Mutations in a helical minibinder directed at a CMP/dCMP-type deaminase domain

The site on this CMP/dCMP-type deaminase domain-containing protein posed a problem of mixed chemistry. Its helix, strands and loops placed hydrophobic side chains among acidic and basic ones, so a binder had to cover nonpolar surface while accommodating charges of both signs. All structures were computer models, and the effects on binding were predicted from their interfaces, not measured.

Target sequence: MTARKTRPSWDEYFIELAQIVKKRSNCLRTAYGALIIKNYRIISTGYNGTPHGIKNCFDGGCERCAKREKGEIKTHEYQESCICIHAEQNAIIQAAYQGSSTKGGTMYSTISPCSSCAKMIINAGIKRFVYEKLHHDEEGIKLLQMAKVEILVK

Starting binder sequence: DDRDELRELLQRAKKLLYRILRVLIQIADDNEDDEEMQERINDIARLIHKILFIIVEAEDTDDDDEFYEKFEEIRKLFKKLLRMLQSR

A model of the two together, with the target as the first chain:
Amino acid sequence: MTARKTRPSWDEYFIELAQIVKKRSNCLRTAYGALIIKNYRIISTGYNGTPHGIKNCFDGGCERCAKREKGEIKTHEYQESCICIHAEQNAIIQAAYQGSSTKGGTMYSTISPCSSCAKMIINAGIKRFVYEKLHHDEEGIKLLQMAKVEILVK
Amino acid sequence: DDRDELRELLQRAKKLLYRILRVLIQIADDNEDDEEMQERINDIARLIHKILFIIVEAEDTDDDDEFYEKFEEIRKLFKKLLRMLQSR
């Protein structure tokens, strides 16, 4: 047995944890995960899915997602009717629900943010955003840059 | 005055970097299962985020020496970015 010599960096570690978090997603199409860290401690986690008390997306809780999966509508159609909440939003709401401050924290996410999530990330006082894959469009990234939130990709 | 001209160059550089990110996002979304492509995209995006961060620092400083130092760093990194974009 060889002695251990290295560990993943903190950012590598927490991105891997975000990948585990996404496994609880109830989304019919794609799973995403996020978490908020302060002082190397997990403040909160979030995965995408239907709001609490509403049937899981993969069980038909979101009509738009079900129709898209059946081929009855296209990806770009009726996007505003989707009721699924983003992983980033759920992580912020979990912290608020528990009464835990996110000020000065780092968010780790499996994807880059949409503009709606970026607005929430900024006003949650998050100072650093680390993501794994580019998604959505550049508007969320642009908002984070304007607000001087550090952005990294792992 | 000289600094004002360079600040305008930084504004144009920012616009170009966001357009490149837009293209990278489209490619990433179109190639979700191509791990090699995703890694190439992430390498380019990492450099873009670094350049954008230094541009913000250069825009925020009142120190001329700091401004010119950061501007030269931005130029070097932009040349690196262009080389990465030309490779396949």

The binder had 88 residues and met the target with its first two helices; every residue numbered above 100 belongs to the target. Each variant was built on, and compared with, the best design up to that point, termed the template.

1. A45V enlarged an alanine in binder helix 2 that lay at the edge of contact with target Tyr131, Leu134 and Val153. The variant was predicted to bind far worse and was discarded. Val45 rested against Val153 and binder Glu32 gained a salt bridge to Lys133, but Ile25 and Asp29 no longer packed against His135. The branched side chain may have been too bulky here, shifting the binder away from that loop.

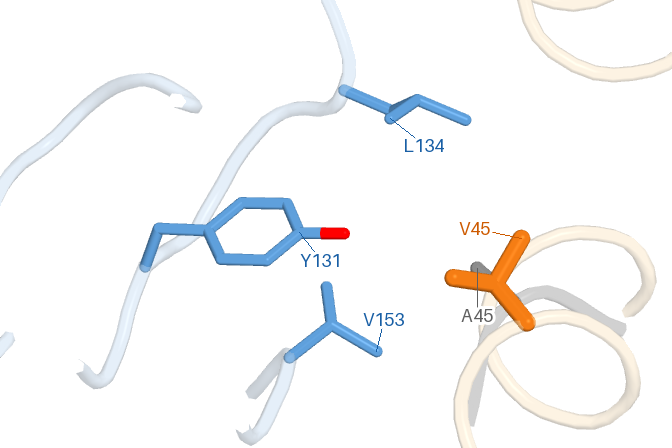
A45V beside target Tyr131, Leu134 and Val153, with the old side chain in gray, the new one in orange and target residues in blue. Here and below, any dashes link polar atoms that lie close in one sampled model; the text counts only contacts that most of the models share.

2. Y18K replaced a helix 1 tyrosine that lay against Lys142 and Gln145 of the target helix. Predicted binding was far worse, and the template was retained. The variant could not be placed reliably on the target, so its contacts were unknown. Removing a ring and introducing a positive charge near Lys142 were both plausible causes.

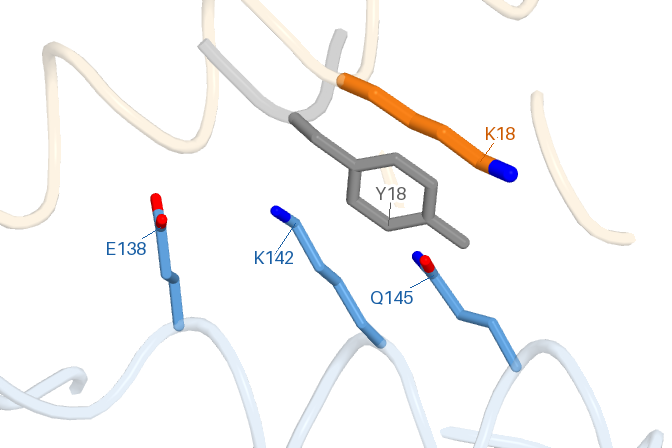
Y18K with target Glu138, Lys142 and Gln145.

3. Y18F removed only the hydroxyl from the same tyrosine, next to Lys142 and Gln145. This variant was predicted to bind better and became the template. Phe18 kept both neighbors and also reached Glu138 and Ile141. Elsewhere, binder His49 gained contact with Val153, while Asp29 lost its packing against His135. Without a hydroxyl needing water or a partner, the ring probably settled more fully against Ile141 and the aliphatic stems of the surrounding polar residues.

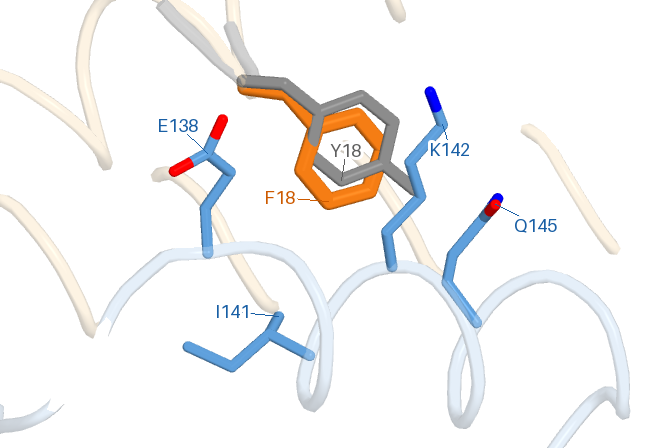
Y18F among target Glu138, Ile141, Lys142 and Gln145.

4. E57N neutralized a helix 2 glutamate that had no persistent contact with the target. The mutation was predicted to improve binding and was carried forward. Asn57 only grazed Lys148, but the backbone of binder Leu52 gained a hydrogen bond to Gln145, and Phe53 came to rest against Lys148. The His49–Val153 and Val56–Gln145 contacts were lost. Any benefit was probably indirect, arising from a small adjustment of helix 2.

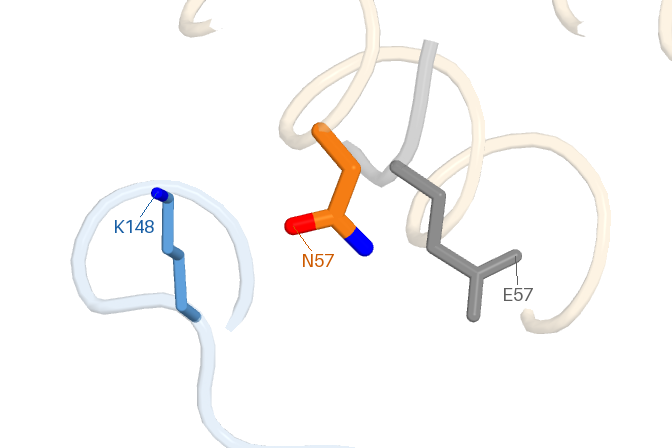
E57N near target Lys148.

5. R7K exchanged basic residues early in helix 1, where the arginine made no lasting target contact. Predicted binding was essentially unchanged, and Arg7 was kept. Lysine also stayed clear of the target, consistent with a charge-preserving change outside the interface.

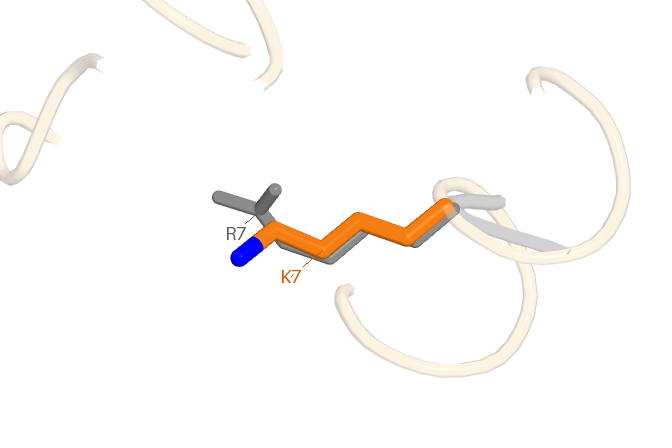
R7K, with no target residue close enough to be drawn.

6. I41Y put a large aromatic residue in place of a helix 2 isoleucine that brushed target Leu134. The variant was predicted to bind far worse and was dropped. Tyr41 found no stable target contact, and binder Ile25 shifted from His135 to His136. These small changes did not explain the size of the loss, although the ring may have disturbed the packing of the binder's own helices.

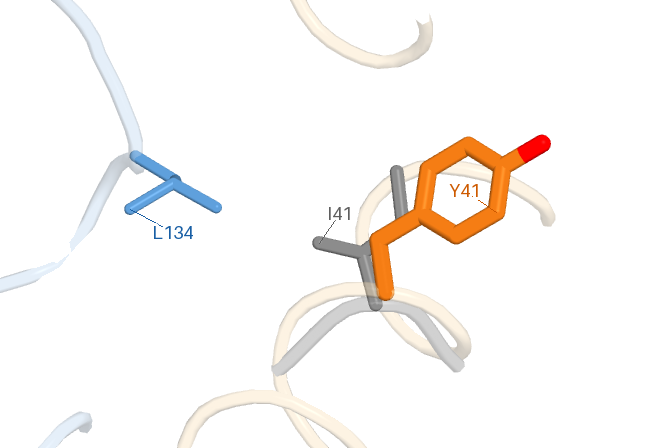
I41Y near target Leu134.

7. I25M/N42Q altered both helices. Ile25 had lain along target Leu134, His135, Asp137 and Glu138, while Asn42 had hydrogen-bonded to the Glu132 backbone and touched Val153. Together the mutations were predicted to weaken binding, and neither was kept. Gln42 preserved the asparagine's contacts, whereas Met25 lost His135. A flexible methionine may have fitted the loop less well, but the longer glutamine could also have contributed.

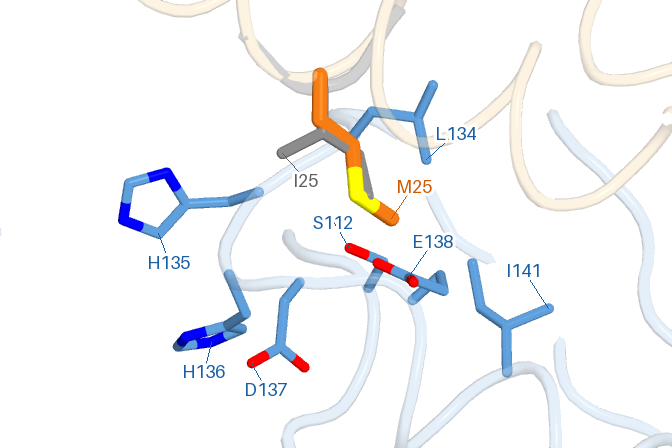
I25M with target Ser112, Leu134, His135, His136, Asp137, Glu138 and Ile141.

8. E32P introduced proline into the loop between binder helices 1 and 2, where the glutamate had skimmed target Lys133. The variant was predicted to bind about as well as the template, which remained in place. The Pro32 backbone formed a hydrogen bond to Lys133, but this peripheral, probably water-exposed bond brought no evident advantage.

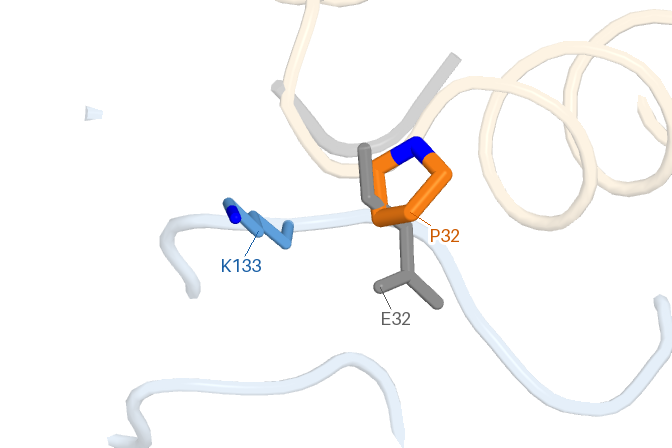
E32P beside target Lys133.

9. K50R replaced a helix 2 lysine that did not consistently reach the target. No appreciable change in binding was predicted, and the mutation was not adopted. Arg50 likewise found no partner, suggesting that the position had little role in recognition despite being next to His49.

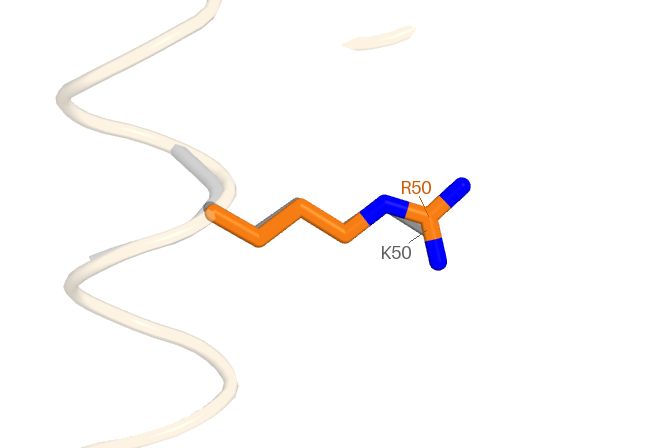
K50R, with no target residue within drawing range.

10. K14N/D29K changed two helix 1 residues: Lys14 had only just reached target Gln145, and Asp29 had hydrogen-bonded to His135. The double mutant was predicted to bind better and became the template. Asn14 formed a hydrogen bond to Gln145, and Lys29 lay against His135 in place of the former bond. Binder Ile25 moved from His135 to His136, and Val56 regained Gln145. The new amide pairing may have helped, as may a positive charge near the loop bearing Asp137, but neither mutation was tested alone.

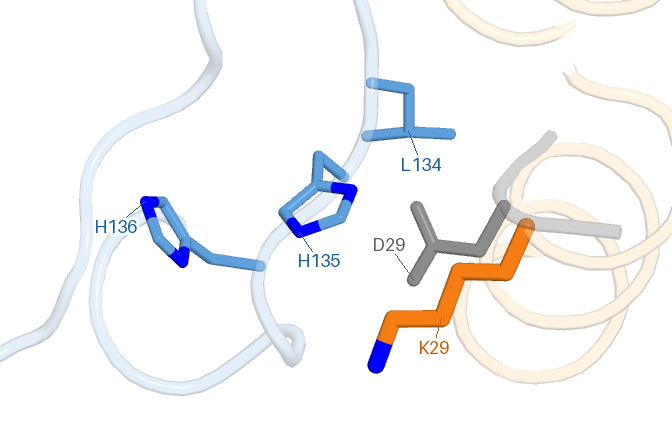
D29K with target Leu134, His135 and His136.

11. H49W/N57H enlarged two helix 2 residues. His49 had hydrogen-bonded to target Tyr131 and nestled against Tyr131, Ile141 and Ile151; Asn57 had been marginally in contact with Lys148. Binding was predicted to be worse, so the template stood. Trp49 kept the histidine's interactions and added Leu134, His57 leaned on Lys148, and Val56 reached Met146. However, binder Phe18 lost Glu138, Ile141 and Gln145, and Arg46 came close to the similarly charged Lys154. The indole may have pushed helix 1 off the target, although its effect could not be separated from that of His57.

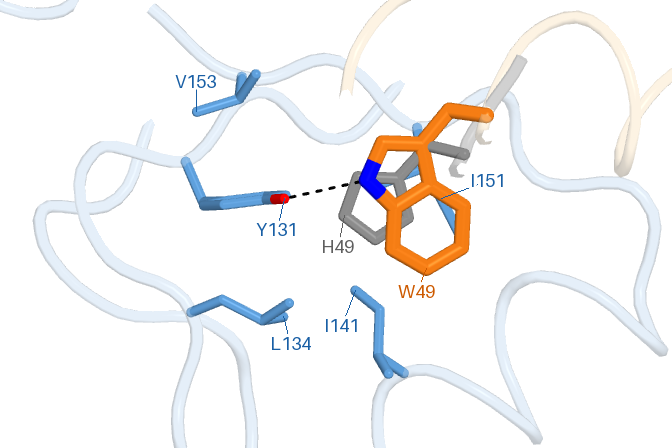
H49W among target Tyr131, Leu134, Ile141, Ile151 and Val153.

12. E32P was made on the current template, in which the loop glutamate lightly touched target Lys133 and His135. The prediction showed no real difference in binding, and Glu32 was retained. This time proline merely grazed Lys133, and binder Lys29 lost contact with His135. The two proline variants together suggested a tolerant position on the rim of the interface.

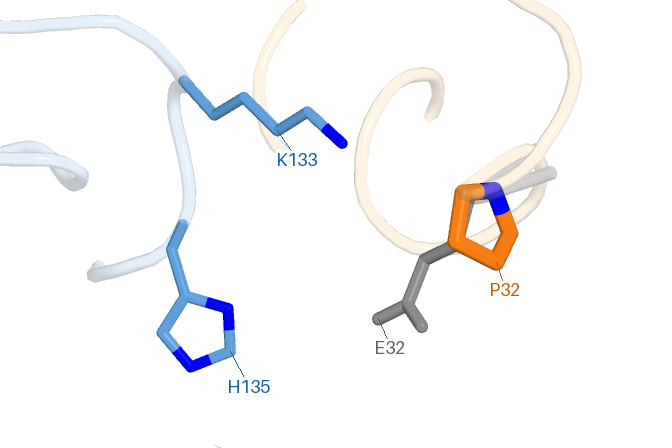
E32P near target Lys133 and His135.

13. F53R replaced a helix 2 phenylalanine that spanned target Lys148, Val149 and Glu150. The variant was predicted to bind worse and was set aside. Arg53 formed a salt bridge with Glu150 but gave up the ring's packing, and the Lys29–His135 and Asp60–Lys148 packing contacts were also lost. An exposed ion pair apparently did not compensate for the surface that phenylalanine had covered.

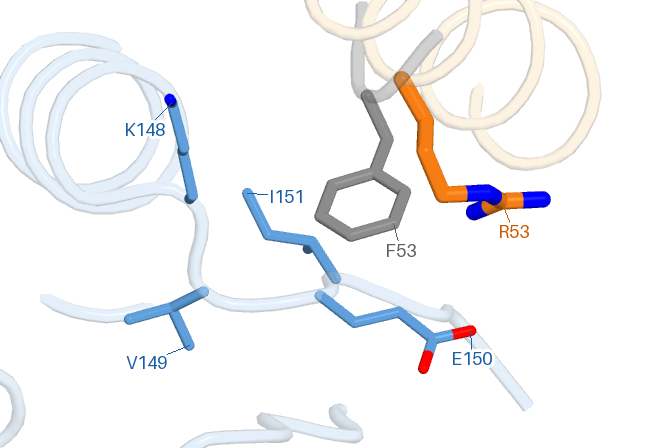
F53R with target Lys148, Val149, Glu150 and Ile151.

14. F18N substituted a small amide for the helix 1 ring seated among target Glu138, Ile141, Lys142 and Gln145. Worse binding was predicted, and Phe18 stayed. Asn18 hydrogen-bonded to Gln145, but the bonds from binder Asn14 and the Leu52 backbone to that glutamine disappeared, as did the Lys29–His135 contact. Taken with the tyrosine and lysine results, this suggested that the position favored a large, wholly nonpolar side chain.

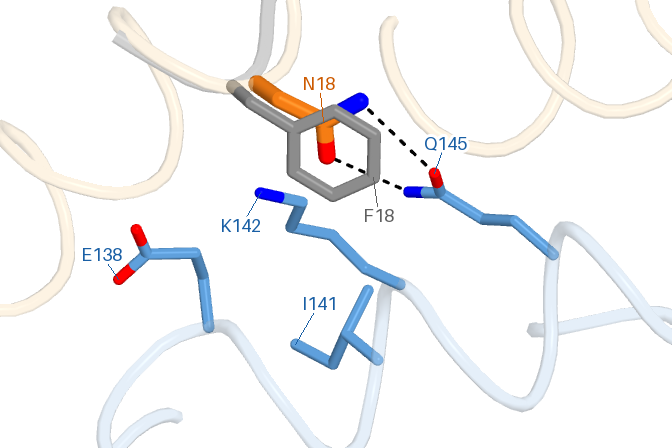
F18N with target Glu138, Ile141, Lys142 and Gln145.

15. N42W/H49Y placed larger aromatics at two hydrogen-bonding positions in helix 2. Asn42 had engaged the target's Glu132 backbone and Val153, and His49 had engaged Tyr131, Ile141 and Ile151. The pair was predicted to bind far worse and was rejected. Modelling gave no dependable binding orientation. Crowding against the target strands and loss of the hydrogen bonds were possible reasons, but neither mutation could be singled out.

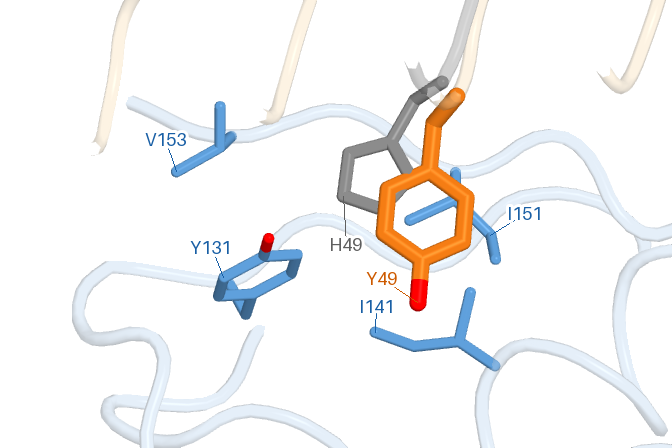
H49Y with target Tyr131, Ile141, Ile151 and Val153, the variant being laid onto the earlier design's pose.

16. R22Q removed the charge from a helix 1 arginine that lay against target Glu138 and formed a salt bridge with it, while also sitting near the positive Lys142. Predicted binding stayed about level, and the template was unchanged. Gln22 kept the packing and hydrogen-bonded to Glu138, and binder Lys29 gained a salt bridge to Asp137. These interactions, with less repulsion from Lys142, may have offset the lost ion pair.

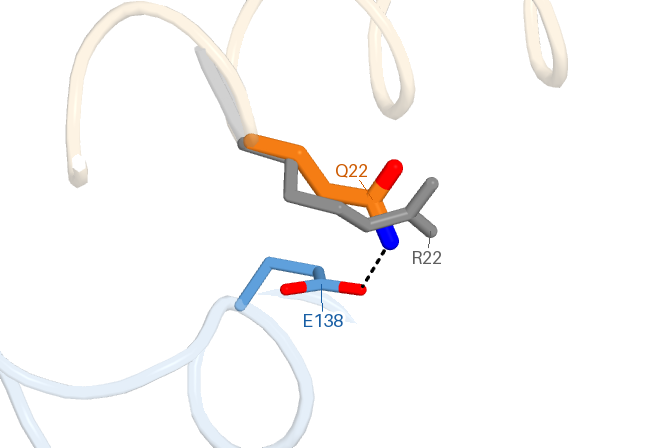
R22Q beside target Glu138.

The best design overall was variant 10, which carried K14N/Y18F/D29K/E57N. It was predicted to bind far better than the starting design, and its interface was modelled with confidence.

Final binder sequence: DDRDELRELLQRANKLLFRILRVLIQIAKDNEDDEEMQERINDIARLIHKILFIIVNAEDTDDDDEFYEKFEEIRKLFKKLLRMLQSR

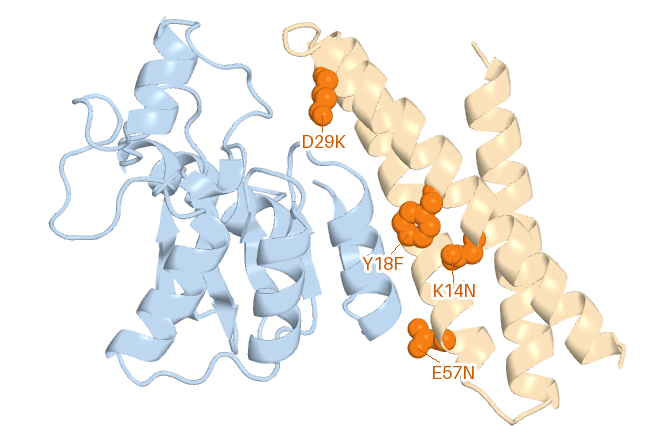
The final complex, with the target in pale blue, the binder in pale orange and side chains that differ from the start as orange spheres.

The predictions favored a binder that covered the target's nonpolar surface closely and placed compact polar groups around it. On helix 1, phenylalanine at position 18 suited the target helix around Ile141 best, while Leu21 covered Leu134 and Ile141, and Ile25 followed the Leu134–Glu138 segment. Position 22 accepted either arginine or glutamine as a partner for Glu138. Asn14, bonded to Gln145, and Lys29, against His135, were favored as a pair.

On helix 2, the preferred arrangement had Asn42 and Arg46 hydrogen-bonding to the target backbone at Glu132 and Val153, and His49 bonding to Tyr131 beside Ile141 and Ile151. Phe53 covered Lys148–Glu150, Leu52 and Val56 met Gln145, and Asp60 paired with Lys148. Asparagine was favored over glutamate at position 57, whereas the changes tried at 7, 32 and 50 made little difference.

The predictions argued against extra bulk at positions 41 and 45, and against trading the rings at 18 and 53 for polar or charged side chains, even when a new hydrogen bond or salt bridge resulted. Larger residues at 42 and 49, and methionine at 25, were also disfavored, although that evidence came only from double mutants.